# Nanobody mutations against a Chloroflexota histidine kinase

The target is a histidine kinase from Chloroflexota, possibly a single domain of it.

Target sequence: MTTVSPSTQEARILVVEDDPNNRLVITRLLRLAGVAPENIFETESDAAEYLRAHLPDGVDLVLLDLQLPKKDGYEILQELRDDPIWTKLRVVALTANVMRQDVERARAAGFDGFIGKPIDGRRFSDVLHRLLGGESVWTVM

Starting nanobody (VHH), numbered sequentially along the chain: QVQLVESGGALVQPGGSLRLSCAASGFTVSDYIMRWYRQAPGKEREWVAGMYSGSDRTSYEDSVKGRFTISRDDARNTVYLQMNSLKPEDTAVYYCNVFIGGQYWGQGTQVTVSS

A model of the two together, with the target as the first chain:
Amino acid sequence: MTTVSPSTQEARILVVEDDPNNRLVITRLLRLAGVAPENIFETESDAAEYLRAHLPDGVDLVLLDLQLPKKDGYEILQELRDDPIWTKLRVVALTANVMRQDVERARAAGFDGFIGKPIDGRRFSDVLHRLLGGESVWTVM
Amino acid sequence: QVQLVESGGALVQPGGSLRLSCAASGFTVSDYIMRWYRQAPGKEREWVAGMYSGSDRTSYEDSVKGRFTISRDDARNTVYLQMNSLKPEDTAVYYCNVFIGGQYWGQGTQVTVSS
């Protein structure tokens, strides 16, 4: 038997994004990909604190914007990796900074995947399914 | 070695202006999100402004929007905070900050707004 992954319908997803317009876009894409609305969670910055306070059973995927003005995505990733409860969470970077060095930095920091913004709505469902299935997806569109 | 050195703090009257500088060494300021924080007596350190990496995009805490401007001089590897229309509640120690595998803070510079 292989590892069982959640169906897209059952997947619990945390979106960490400070811009409400970006949060709206991301959550709409998640719903269009088949994620149940009650399984989409949002916070502006403090992912580890949010998880402990509101989602102690965790999530299947964290979509984390790297450009957060109060606490950047690299800081948030480090906090999750340093927390023995959350160190194994799958965390995928979201960023408009898609140059080769940006992707290399995110990979070296230990992100489980990379999605460039603006997110391609027609590809997002496939990208999400692959990520939920355990694949490390590194795409700039 | 990553180092941040703030300067420019002073005593100013309400309504006055002041420019803080953060001279950085050991890294290139444009490659990282550069931030200003402040800490008033008896209060927790609070975020004031941030400048995004790789661009001129900026963000501000609500109480300083329109009065404070963060900027960057890449040739001097220095970040500034221009503070206009200063109020007594802006009185604080101001800190420059960057995250590079860990938190780095300057020593702080005191701003006092008093008549």

All structures are computed models, and the binding outcomes are predictions drawn from them rather than measurements.

## F99M

The F99M mutant is predicted to bind far more weakly than the starting design, which remains the template. In the binder's CDR3, F99 rests against Y74, E75 and Q78 on a target helix. With methionine, the complex cannot be modeled with confidence. A flexible chain may be a poor substitute for a flat ring on this surface.

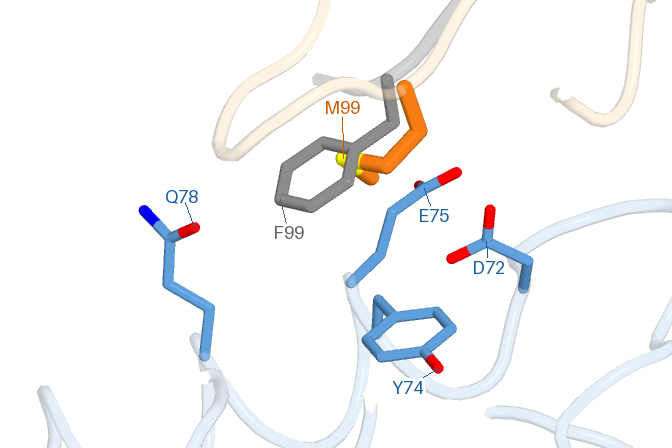
F99M overlaid on the template's pose near target D72, Y74, E75 and Q78, with the old side chain gray, the new one orange and target residues blue. In every panel, a dashed line is a polar contact in that particular model; only those that persist from model to model count as bonds in the text.

## R35K

R35K is classified as enhancing predicted affinity and becomes the template. In CDR1, the binder's R35 forms a salt bridge with target E75, lies against target K70 and hydrogen-bonds to its backbone. Lysine keeps the salt bridge and touches both P69 and K70, although the hydrogen bond is lost. Its smaller charged tip may fit more easily beside this target loop.

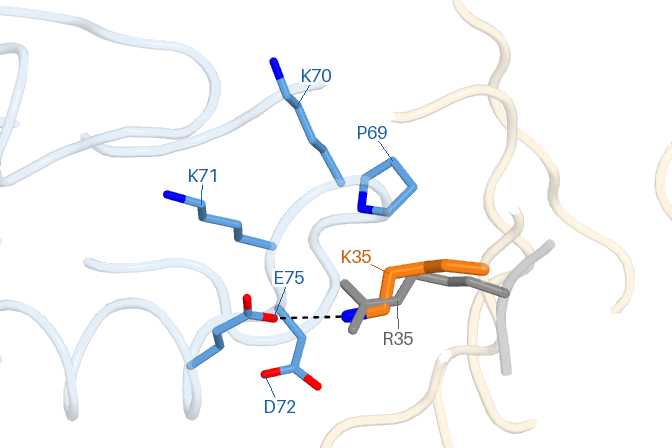
R35K with target P69, K70, K71, D72 and E75.

## I33H

For the I33H mutant, predicted binding strength grows, and the mutation is carried forward. The binder's I33, in CDR1, contacts target Q67, P69 and D72. Histidine stays against D72 and hydrogen-bonds to the P69 backbone, which an isoleucine side chain cannot do.

Neighboring contacts shift as well. Binder K35 trades its P69 contact for a hydrogen bond to the K70 backbone, Y52 reaches target L68, and S53 bonds through its backbone to target N97. The binder's framework residues Y37 and W47 lose their hydrogen bonds to the loop. The gain plausibly comes from a polar ring that pairs with exposed loop backbone.

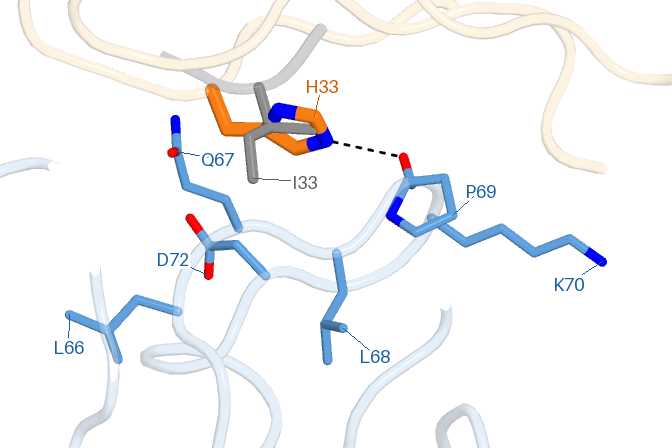
I33H with target residues L66 to K70 and D72.

## S59R/F99W

S59R/F99W appears highly unfavorable to predicted binding, and the template is unchanged. The mutant replaces a small CDR2 serine touching target P69 and the CDR3 ring lying against target Y74, E75 and Q78. No reliable binding arrangement emerges. Both new side chains are larger and could crowd the interface, but their effects cannot be separated.

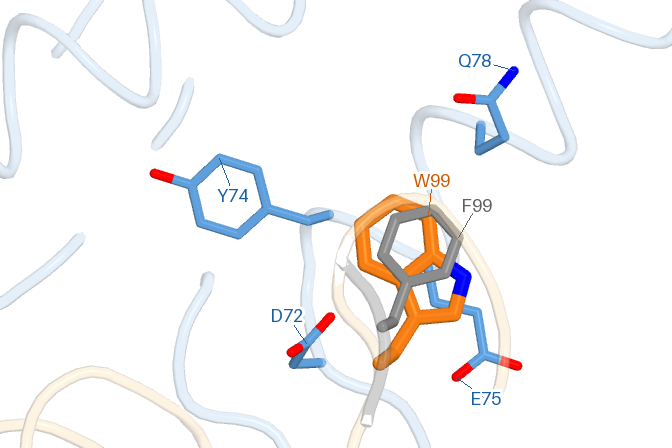
The F99W mutation with target D72, Y74, E75 and Q78.

## S53A/Q103N

With S53A/Q103N, the binder is expected to bind much less tightly, so neither mutation is kept. The binder's S53, in CDR2, hydrogen-bonds through its backbone to target Q67 and N97, and through its hydroxyl to N97. Alanine retains only the bond to Q67. In CDR3, asparagine preserves the hydrogen bond that Q103 makes to target E75. Loss of the N97 attachment is the most visible explanation, although the shorter side chain at 103 may also contribute.

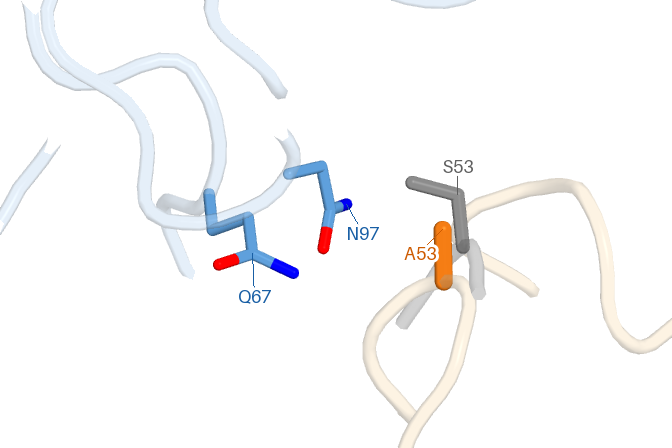
The S53A mutation with target Q67 and N97.

## R57E

The R57E mutant has far weaker predicted binding than the template and is set aside. The binder's R57, in CDR2, only grazes target Q67, and glutamate makes no lasting contact. Binder H33 and W47 even gain interactions with target P69, so the contacts do not explain the drop. Charge reversal near a target surface bearing acidic residues is one possible cause.

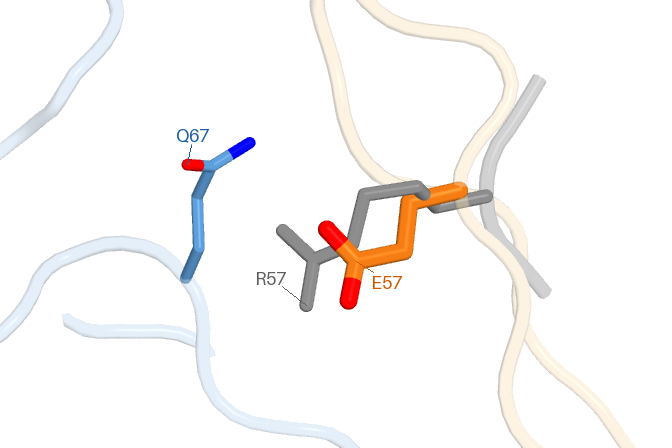
R57E with target Q67.

## Y52I

Y52I is classified as reducing predicted affinity and is not retained. In CDR2, the binder's Y52 lies across target Q67 and L68, whereas isoleucine reaches only Q67. Binder H33 gains a hydrogen bond to the L68 backbone and a contact with P69, evidently without making up the difference. A branched aliphatic side chain probably covers this loop less well than a ring.

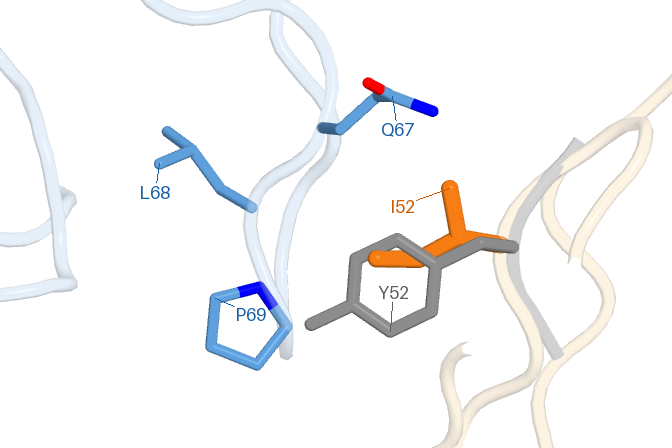
Y52I with target Q67, L68 and P69.

## Y52H/S59H

For the Y52H/S59H mutant, predicted binding strength holds about level, and the template stays. Binder H52 keeps the tyrosine's contacts with target Q67 and L68 and adds hydrogen bonds to their backbones. H59 touches target P69, as the serine does. Elsewhere, the binder's D31 backbone bonds to target R105 and R57 settles against Q67, while S53 loses its backbone bond to Q67. The histidines are tolerated as a pair, but the added hydrogen bonds bring no clear net benefit.

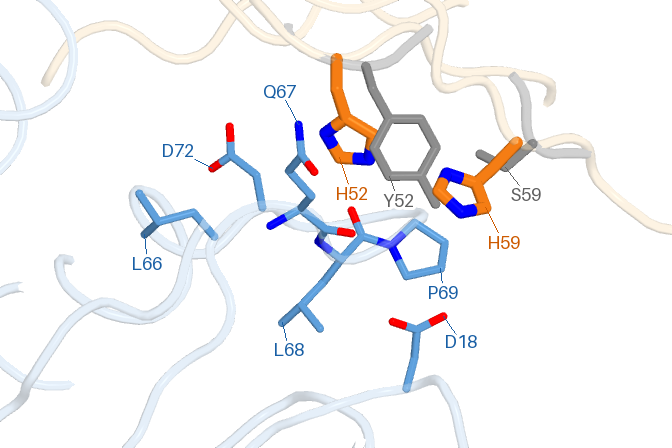
Y52H/S59H with target D18, L66 to P69 and D72.

## F99Y

F99Y appears strongly unfavorable to binding in the prediction and is dropped. It adds only a hydroxyl to the binder ring that meets target Y74, E75 and Q78, yet the mutant has no dependable docked structure. The site may lack room or a bonding partner for that group. Together with F99M, this suggests that both the shape and the nonpolar character of phenylalanine matter.

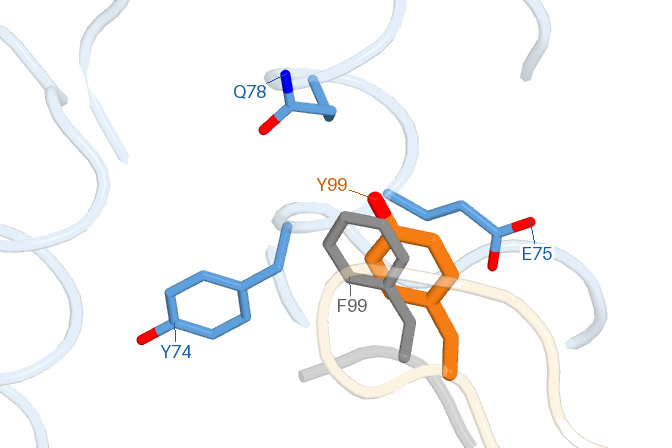
F99Y with target Y74, E75 and Q78.

## F99Y/Q103H

With F99Y/Q103H, the binder is expected to bind far less tightly, leaving the template in place. Both CDR3 positions face the target helix, where binder F99 supplies packing and Q103 hydrogen-bonds to E75. The modeled complex is again too uncertain to interpret. F99Y alone has the same effect, so the result shows only that Q103H does not rescue it.

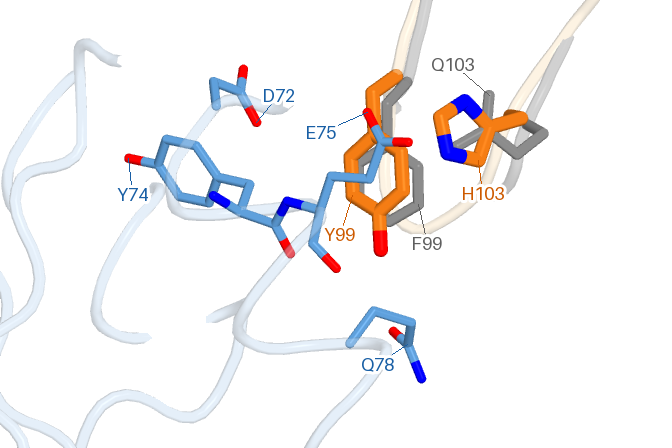
F99Y/Q103H overlaid on the template's pose near target D72, Y74, E75 and Q78.

## K35F

Predicted binding of the K35F mutant is far weaker than that of the template, which is retained. The binder's K35 links the target's loop and helix through a hydrogen bond to the K70 backbone and a salt bridge with E75. Phenylalanine can form neither, and the mutant cannot be confidently placed on the target. Since arginine and lysine both support a modeled complex, positive charge seems important here.

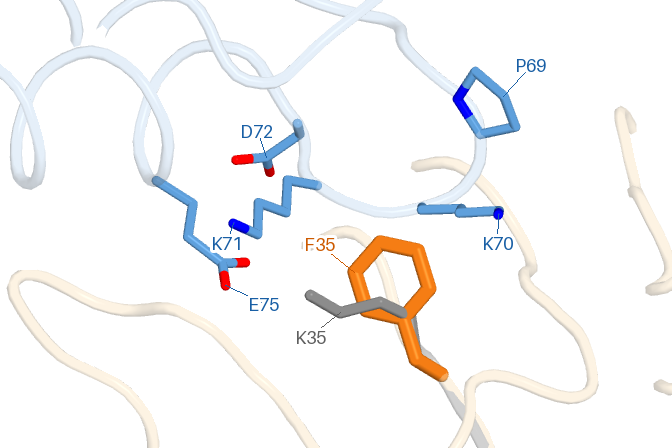
K35F overlaid on the template's pose near target P69 to D72 and E75.

## S53N/R57K

S53N/R57K is classified as lowering predicted affinity and is not carried forward. Binder N53 keeps the backbone hydrogen bond to target N97 but loses the serine's side-chain bond to N97 and its backbone bond to Q67. K57, like the arginine, only brushes target Q67, and binder H33 loses its bond to the P69 backbone. The changes at 53 echo the alanine mutant and suggest a preference for serine, though neither substitution is tested alone.

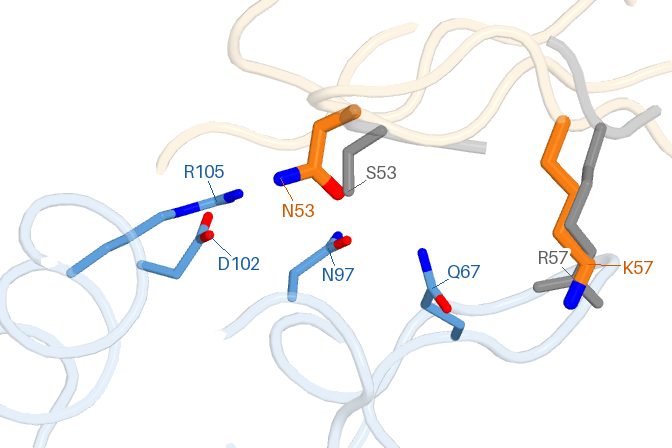
S53N/R57K with target Q67, N97, D102 and R105.

## Y32D/Y52T

For the Y32D/Y52T mutant, predicted binding strength shrinks sharply, and the template stands. In CDR1, aspartate replaces the packing of binder Y32 against target R105 with a salt bridge. Binder T52 touches target Q67, L68 and P69, and R57 gains a salt bridge with target D18.

However, binder H33 shifts its hydrogen bond from the P69 backbone to that of L66, K35 loses its bond to the K70 backbone, and W47 leaves P69. Removing both aromatic rings may unsettle the grip on the loop by more than the new salt bridges can repay. Neither mutation can be blamed individually.

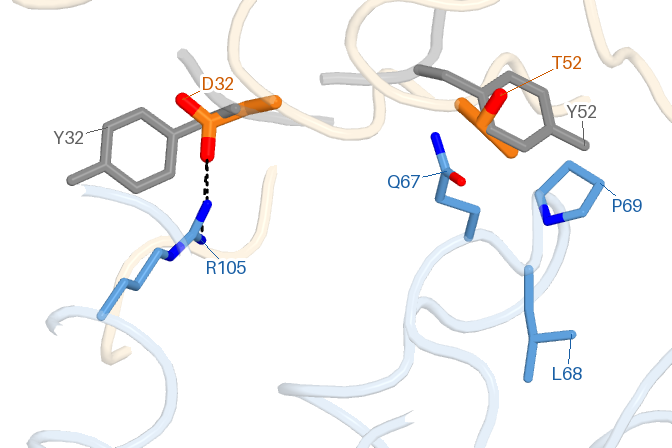
Y32D/Y52T with target Q67, L68, P69 and R105.

## H33I/Q103K

H33I/Q103K appears unfavorable to modeled binding and is not adopted. Restoring the binder's isoleucine exchanges the hydrogen bond to the target P69 backbone for packing against Q67 and P69, and the neighboring contacts revert to their earlier pattern. At binder position 103, lysine turns the hydrogen bond with target E75 into a salt bridge. Given the earlier I33H result, the reversion could account for the decline, and the salt bridge does not offset it.

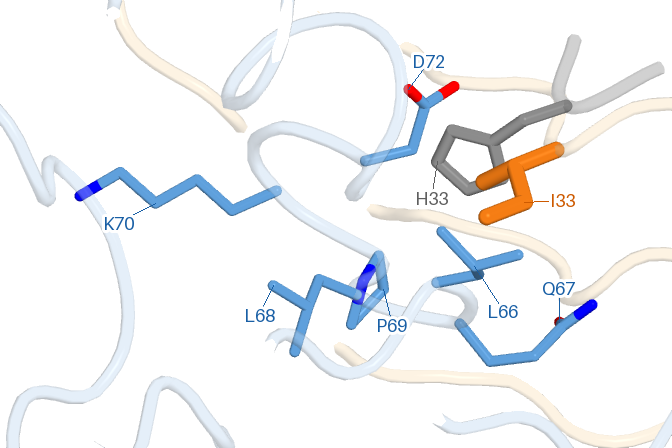
The H33I mutation with target L66 to K70 and D72.

## D31H/Y52F

With D31H/Y52F, the binder is expected to bind more tightly, and this mutant becomes the template. In CDR1, binder D31 has only marginal contact with target R105, whereas histidine hydrogen-bonds to Q101 on the same helix. Binder F52 retains an aromatic ring against target Q67 and L68 and extends to P69. Binder H33 also gains contact with P69 and bonds to the L68 backbone. The new polar contact, the wider ring packing or both may explain the improvement.

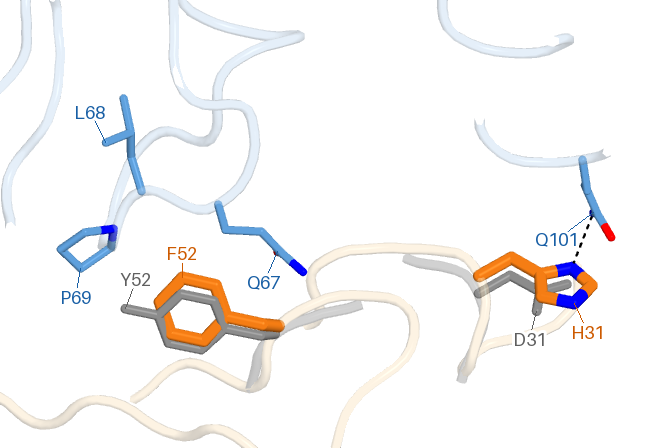
D31H/Y52F with target Q67, L68, P69 and Q101.

## Final design and target preferences

The best design carries D31H/I33H/R35K/Y52F. It is predicted to bind far better than the starting nanobody, with moderate confidence in the modeled interface.

Final sequence: QVQLVESGGALVQPGGSLRLSCAASGFTVSHYHMKWYRQAPGKEREWVAGMFSGSDRTSYEDSVKGRFTISRDDARNTVYLQMNSLKPEDTAVYYCNVFIGGQYWGQGTQVTVSS

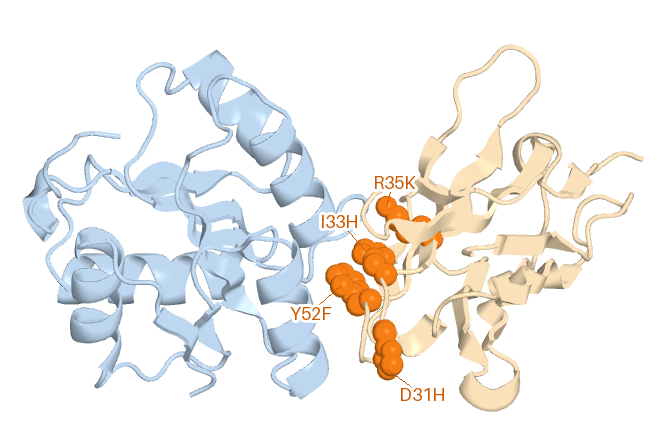
The final complex, with the target pale blue, the binder pale orange and the side chains that differ from the start as orange spheres.

The predictions favor a binder that grips the target's Q67–D72 loop and braces against the nearby helices. Along the loop, they favor histidine at binder position 33 to pair with exposed backbone, and lysine at 35 to link the K70 backbone with E75. An aromatic ring suits position 52, and serine at 53 ties in target Q67 and N97.

On the helices, binder F99 covers target Y74, E75 and Q78 and, in the final model, bonds through its backbone to R105. Binder Q103 bonds to target E75, Y32 lies against R105, and H31 reaches Q101. The evidence for these last positions and for S53 comes only from combined mutations.

The predictions argue against replacing the binder's F99, even with tyrosine, and against phenylalanine at 35, glutamate at 57 or isoleucine at 33 or 52. They also caution against judging a mutation by a new salt bridge or hydrogen bond alone, since such gains can accompany unchanged or weaker predicted binding.